Editing a minibinder against homogentisate 1,2-dioxygenase

The starting design was a 72-residue helical minibinder with an acidic tail, set against strands and loops of homogentisate 1,2-dioxygenase from an unclassified Sphingomonas. All structures and binding outcomes came from computational prediction, not measurement.

Target sequence: MMPMIHALLFMLQVAATASHAPVPCPVTPLALPAPLAGWGELSSAPNIGKRFTVAGHERLKGLTAAEAARGGRAATLFITVANPGSYTLALGNAAWIDVASGGSTLVSTGHGHGPACSGIRKMVTFDLLPGRYAMRLSGMKTATIEMAILPN

Starting binder: DEEFEKALEKFRKNPEKLREVKKKMQEYFRRRRKELGDDPEKTRKLYRRKQKLFRLYRKHAGEDDGQDDDDD

Backbone model:
């Protein structure tokens, strides 16, 4: 009669916080935290809840002096929010994010980098009331950028 | 609020105290948001007050708005 021994399962995947070293990412992406799950879902148009592609423009009108001074490409999106809450604006590459309503620019409530190997480069959090918002990207270093607007 | 602004000025050169103020401010508003029912007017007032206080915090703390995307 042979004893059955359950070896401890070691996952080679280690969540590395604050790592800047180039490490190989798993071929199969790690599951995103629940608030960020929408980053893994694609949409062909700007929306709340799923990731979409934003095209940048070299001479976008309507930018503030600060936005224009960053150079690169810029984009403006109009998003309607139905539910009040905290929202994470996630980007797959570097760019500045400004959110405005009624001519007034909102102050973000949080910021940071995305989880390692998630494809999320930058996250900025805003408190949004129901209404229509202009979401402006500036200083885009690429022709397009991946973006998601995710309720928390 | 003038009292809040005086507190921020007092902690102007103490980044750890400013971070603690920010953390307590976030916790306060998170709790207040949970306590609100589905009342649009109260929600609007709460978010507008939060915006005002965060704007004052940033003015005194010099914290960027989360857009330092150069990872050098």

The binder's third helix made most of the contacts. Its Thr43, Arg44 and Tyr47 covered the target patch formed by Pro84, Gly85 and Asp127 to Leu129, and its Lys50 paired with target Asp127. Further along, its Gln51, Phe54, Arg55 and Arg58 followed the target segment from Thr105 to Thr109. Binder Gln26 reached target Thr109 from the second helix, while the tail lay against target Trp96, Ile97, Arg121 and Lys122.

Each mutant was made from the best design so far, the parent, and replaced it only if predicted to bind better.

1. With glutamine 67 to serine and aspartate 69 to glutamate, the predicted interaction was preserved. Binder Gln67 had rested on target Trp96, Ile97 and Lys122, hydrogen bonding to the Ile97 backbone. The shorter serine held no steady contact, but binder Glu69 now reached target Lys122, perhaps offsetting the loss. Neither edit was kept.

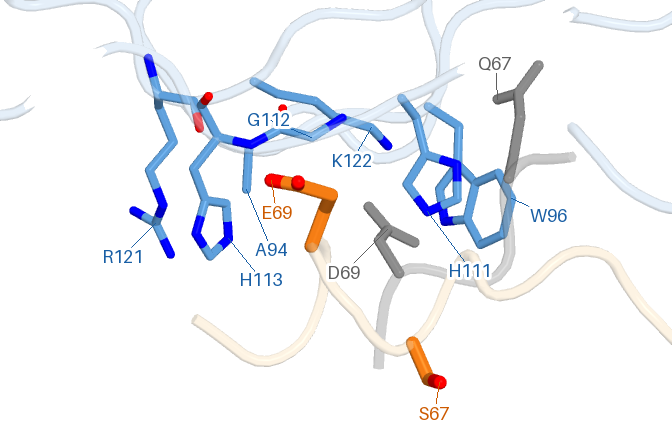
Glutamine 67 to serine and aspartate 69 to glutamate near target Trp96, His111 and Lys122, with old side chains gray, new ones orange and target residues blue. Each close-up shows one of several predicted models, with close polar atoms joined by dashes; the text counts only contacts that most of the models share.

2. Arginine 44 to alanine with phenylalanine 54 to leucine improved predicted binding. In the third helix, alanine still touched target Leu129, so that contact needed no long, charged side chain. Position 54 moved from target Thr109 to Val107, a natural nonpolar partner for leucine, and binder Asp69 gained a salt bridge to target Lys122. Credit could not be divided between the edits, and this mutant became the parent.

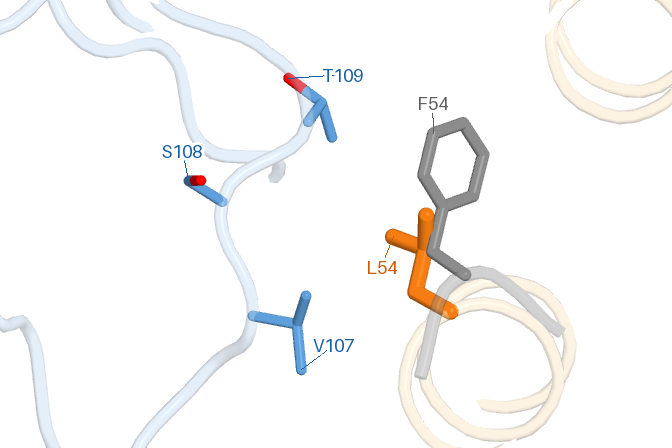
Phenylalanine 54 to leucine beside target Val107, Ser108 and Thr109.

3. The proline 40 to tryptophan mutant behaved as a compromised binder in the model. Proline, near the start of the third helix, had made no steady contact. Tryptophan reached target Pro84 and Pro130, but binder Asp69 lost its salt bridge. Proline often stabilizes the start of a helix, which may have mattered more than added surface. The parent stood.

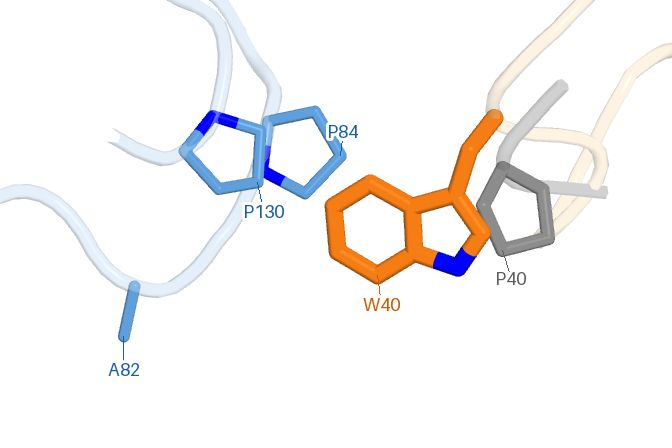
Proline 40 to tryptophan near target Ala82, Pro84 and Pro130.

4. Lysine 22 to glutamate with leucine 54 to lysine left a much weaker predicted binder, and both were dropped. Binder Lys22 had only grazed target Thr109, whereas Leu54 had lain against target Val107. The mutant could not be placed reliably on the target. Putting a charge into a nonpolar contact was the likelier cause, although the charge reversal in the second helix may have contributed.

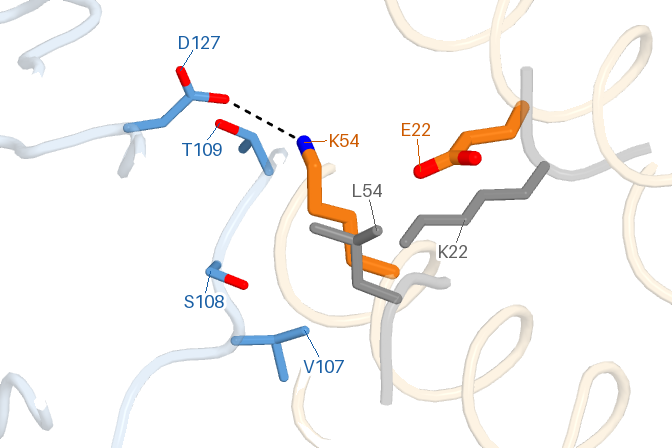
Leucine 54 to lysine and lysine 22 to glutamate, with target Val107, Thr109 and Asp127.

5. For glutamine 26 to threonine with aspartate 72 to tyrosine, the computed outcome was negative. Threonine, apparently too short, lost the hydrogen bond from binder Gln26 to the target Thr109 backbone. At the tail's tip, neutral tyrosine merely brushed target Arg121, where aspartate had formed a salt bridge. Either loss could explain the result, and neither edit was retained.

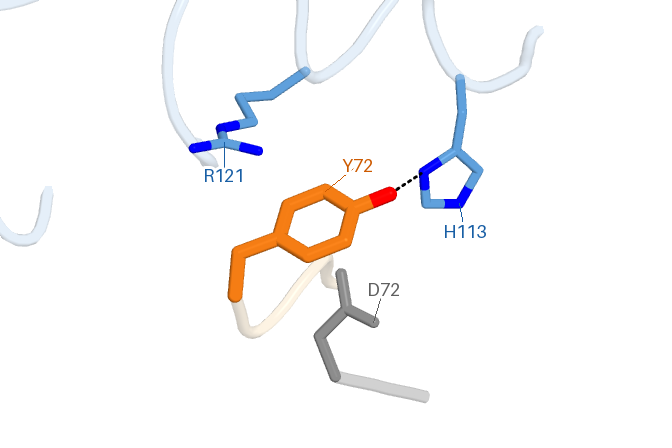
Aspartate 72 to tyrosine near target His113 and Arg121, with the old binder laid onto the new pose.

6. With arginine 58 to asparagine, the modelled interaction was essentially unchanged. Both side chains, late in the third helix, only skimmed target Val107. In this parent, arginine seemed to offer little that a smaller polar residue could not. It stayed in place.

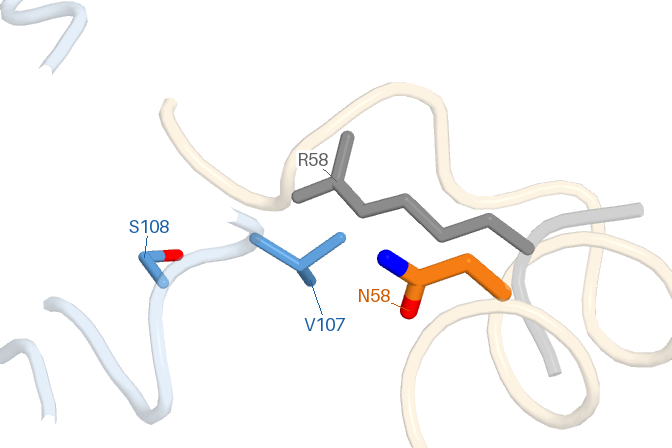
Arginine 58 to asparagine beside target Val107 and Ser108.

7. Glutamine 26 to methionine with alanine 44 to methionine reduced predicted binding. Binder Met26 lay against target Thr109 but could not reproduce glutamine's backbone hydrogen bond. Binder Met44 touched target Leu129, as alanine already had. The loss shared with mutant 5 suggested that the hydrogen bond mattered, though neither mutant isolated it. Both edits were discarded.

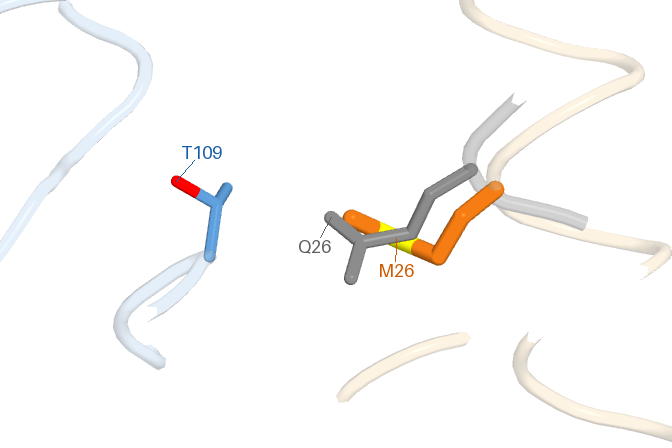
Glutamine 26 to methionine beside target Thr109.

8. The mutant carrying glutamine 51 to lysine and arginine 55 to leucine was modelled as a severely compromised binder. In the parent, both residues had leaned on target Val107, and Gln51 had also touched target Leu106 and hydrogen bonded to the Val107 backbone. No dependable binding arrangement emerged for the mutant. Lysine lacks the amide that lets glutamine both donate and accept hydrogen bonds, a possible explanation, but the leucine could equally have been responsible. The parent remained.

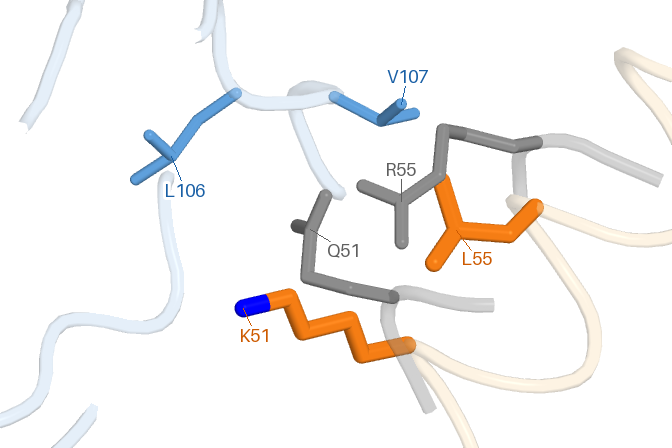
Glutamine 51 to lysine and arginine 55 to leucine near target Leu106 and Val107.

9. Tyrosine 47 to isoleucine with glycine 66 to glutamate gave a stronger predicted binder and a new parent. Isoleucine kept tyrosine's contacts with target Gly85, Asp127 and Leu129, exchanging Leu128 for Pro84. The binder shifted: its Pro40 and Ala44 settled onto target Pro84, while its Gln51 lost its contact with target Leu106 and its hydrogen bond to Val107. Tail position 66 retained its backbone hydrogen bond to target His111. The smaller, branched residue plausibly let the helix sit closer to Pro84, but the edits were not tested separately.

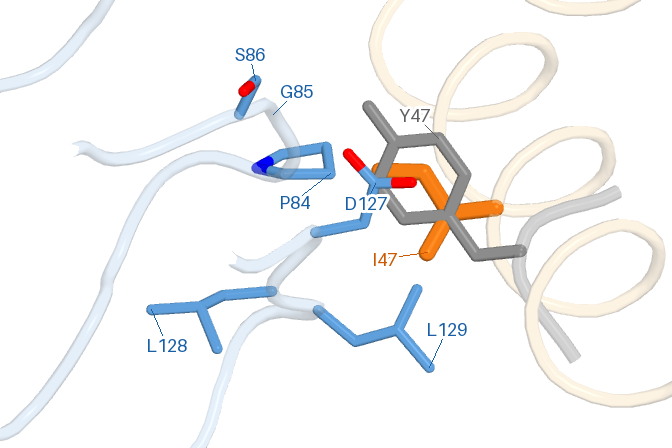
Tyrosine 47 to isoleucine among target Pro84, Gly85, Asp127, Leu128 and Leu129.

10. For proline 40 to tryptophan in this parent, the computed outcome was strongly negative. Tryptophan touched target Pro84, as proline now did, but binder Ala44 lost that contact. Binder Gln51 also switched its hydrogen bond from the backbone of target Asp127 back to Val107. The bulky ring may have levered the helix out of its new seat. Proline was retained.

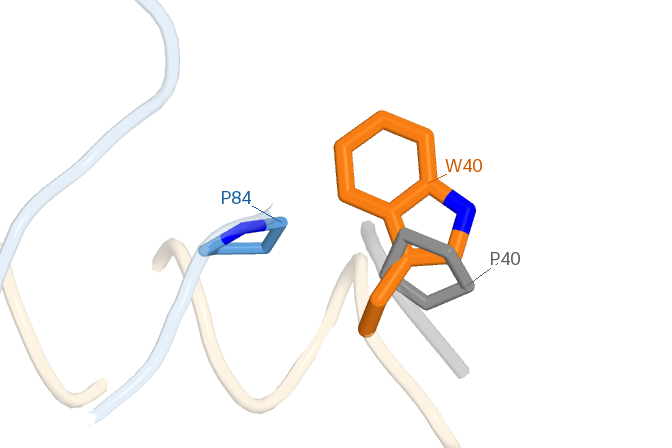
Proline 40 to tryptophan beside target Pro84.

11. With lysine 50 to arginine, the predicted interaction held steady. The positive charge in the middle of the third helix still formed a salt bridge with target Asp127. Arginine also reached target Thr109, while binder Gln26 stopped packing there, perhaps an even trade. Lysine was kept.

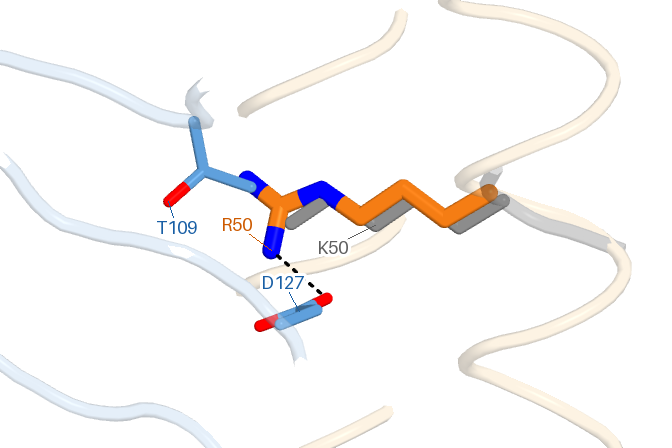
Lysine 50 to arginine with target Thr109 and Asp127.

12. Proline 40 to glycine lowered predicted binding and was not adopted. Proline's ring had rested on target Pro84, which glycine scarcely touched. Glycine also makes a backbone more flexible. Together with the tryptophan mutants, this suggested that the position suited a compact, rigid residue.

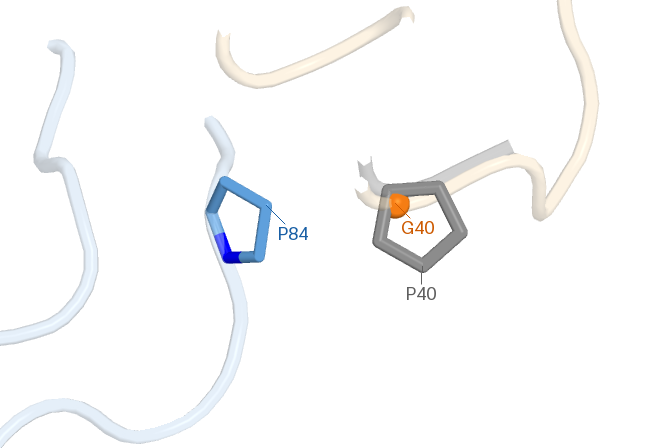
Proline 40 to glycine beside target Pro84.

13. The mutant combining arginine 48 to aspartate and glutamine 67 to tyrosine was predicted to be a far poorer binder. The short, charged aspartate almost lost arginine's contact with target Leu129. Binder Gln67 had nestled among target Trp96, Ile97, Lys122 and Val124, hydrogen bonding to Ile97 and Lys122, whereas tyrosine touched only Trp96. Either change could have been costly, and both were dropped.

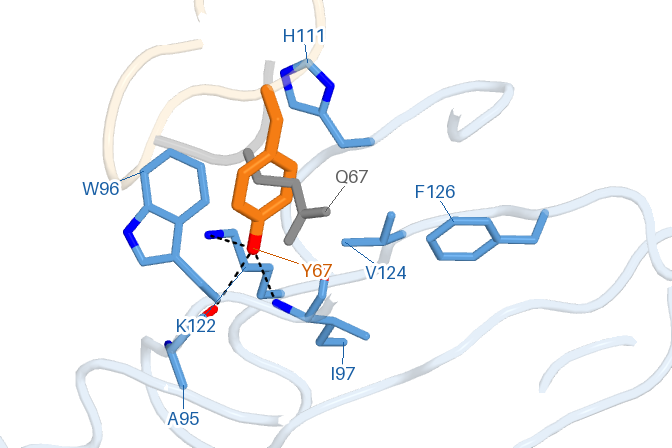
Glutamine 67 to tyrosine near target Trp96, Ile97, Lys122 and Val124.

14. Arginine 48 to tyrosine with glutamine 67 to asparagine left a weaker predicted binder, so the parent stood. Tyrosine maintained contact with target Leu129, but asparagine, one methylene shorter than glutamine, held no steady contact. This pointed toward position 67 without isolating it. Serine had been tolerated there in mutant 1, though in an earlier parent and alongside a possibly compensating edit.

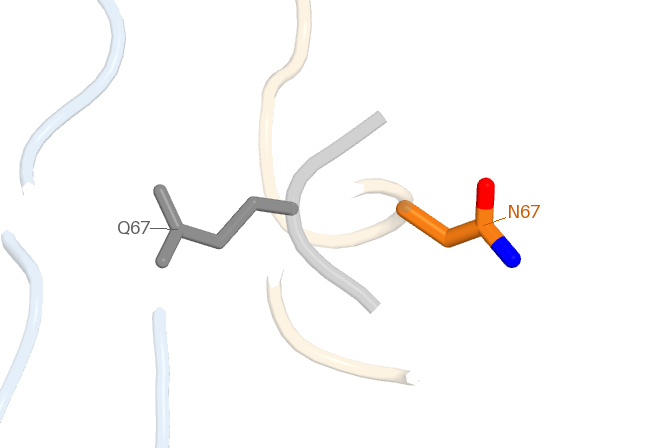
Glutamine 67 to asparagine, with the old binder laid onto the new pose and no target residue near enough to draw.

15. For arginine 58 to methionine, the computed outcome was unfavorable. In this parent, arginine hydrogen bonded to the side chain and backbone of target Thr105 and lay against Val107. Methionine kept only the Val107 contact. Those hydrogen bonds had been absent from the parent of mutant 6, which could explain why replacing arginine was harmless then. Arginine was retained.

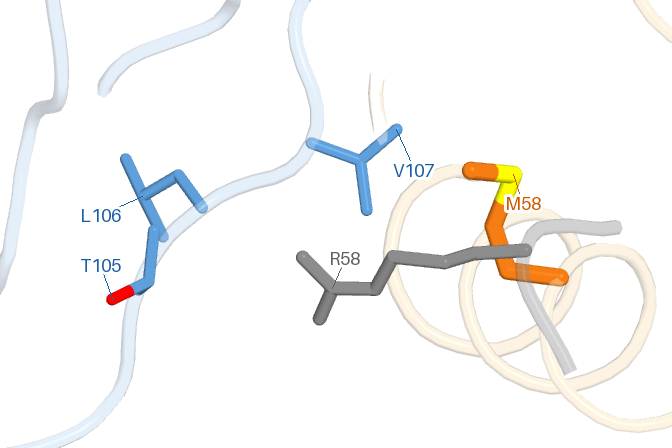
Arginine 58 to methionine near target Thr105, Leu106 and Val107.

16. With aspartate 65 to leucine, the expected interaction was about the same. Aspartate, in the tail, had touched target Trp96, but leucine found no lasting contact despite being hydrophobic. The original contact apparently contributed little, and the edit was not kept.

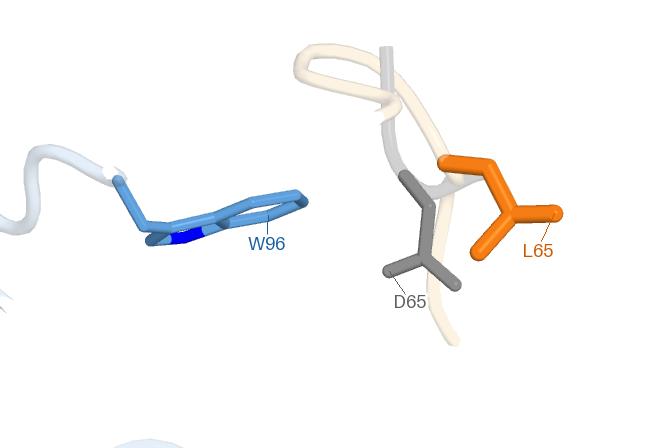
Aspartate 65 to leucine near target Trp96.

17. Leucine 36 to alanine improved predicted binding, and the mutant became the parent. Neither residue, late in the second helix, steadily touched the target. Binder Ile47 gained contact with target Leu128, so the smaller side chain may have let the helices settle differently. The contacts offered no more direct explanation.

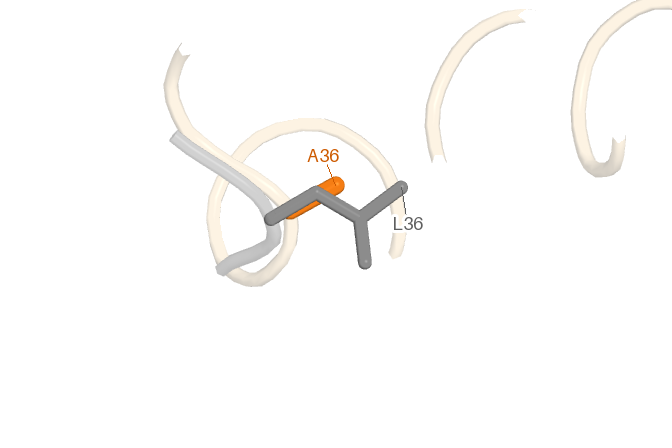
Leucine 36 to alanine, with no target residue near enough to draw.

18. The mutant with aspartate 1 to glutamate and lysine 50 to arginine behaved as a much poorer binder in the model. Position 1 made no steady contact in either form. Arginine again paired with target Asp127 and reached Thr109. Elsewhere, binder Ala44 left target Pro84, Gln51 returned from target Asp127 to Val107, and Arg58 lost a hydrogen bond to target Thr105. Since arginine had been neutral in mutant 11, the edited residues' own contacts did not explain this result. Neither edit was kept.

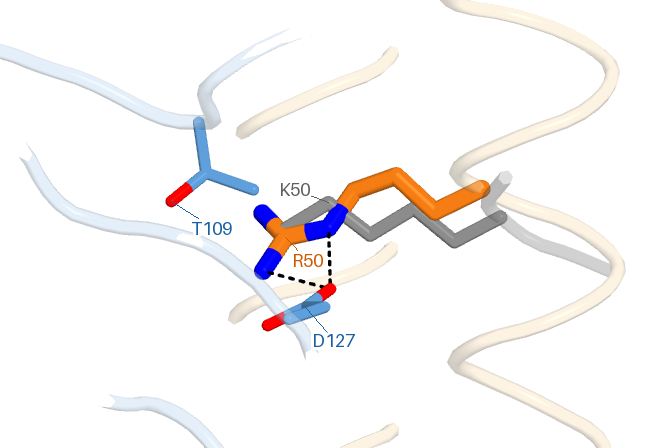
Lysine 50 to arginine beside target Thr109 and Asp127.

The best design was mutant 17, which carried Ala36, Ala44, Ile47, Leu54 and Glu66. It was predicted to bind far better than the start, with a confidently modelled interface.

Final binder: DEEFEKALEKFRKNPEKLREVKKKMQEYFRRRRKEAGDDPEKTAKLIRRKQKLLRLYRKHAGEDDEQDDDDD

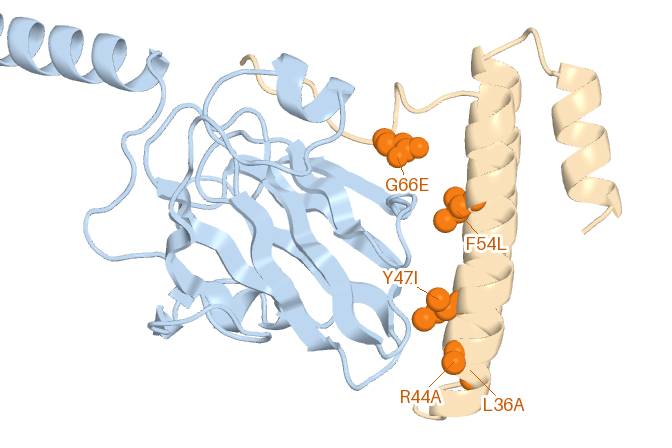
The final complex, with the target pale blue, the binder pale orange and side chains that differ from the start as orange spheres.

For this target, the predictions favored compact, largely nonpolar side chains along the binder's third helix. Pro40, Thr43 and Ala44 gathered around target Pro84, Ile47 spanned the patch from Pro84 to Leu129, and Leu54 met target Val107. Away from the interface, alanine was preferred to leucine at binder position 36.

Around these contacts, the predictions favored long polar side chains. Binder Lys50 and Arg33 supplied positive charge to target Asp127, and Arg48 lay against target Leu129. Binder Gln26, Gln51, Arg58 and Gln67 hydrogen bonded to the target backbone, at Thr109, Asp127, Thr105 and Ile97 respectively, while Glu66 lay against target Val107.

The predictions argued against tryptophan or glycine at binder position 40, and against methionine at 58 once arginine was hydrogen bonded. Less certainly, because the edits came in pairs, they discouraged a charge at 54, an acid at 48 and replacement of the glutamines at 26, 51 and 67.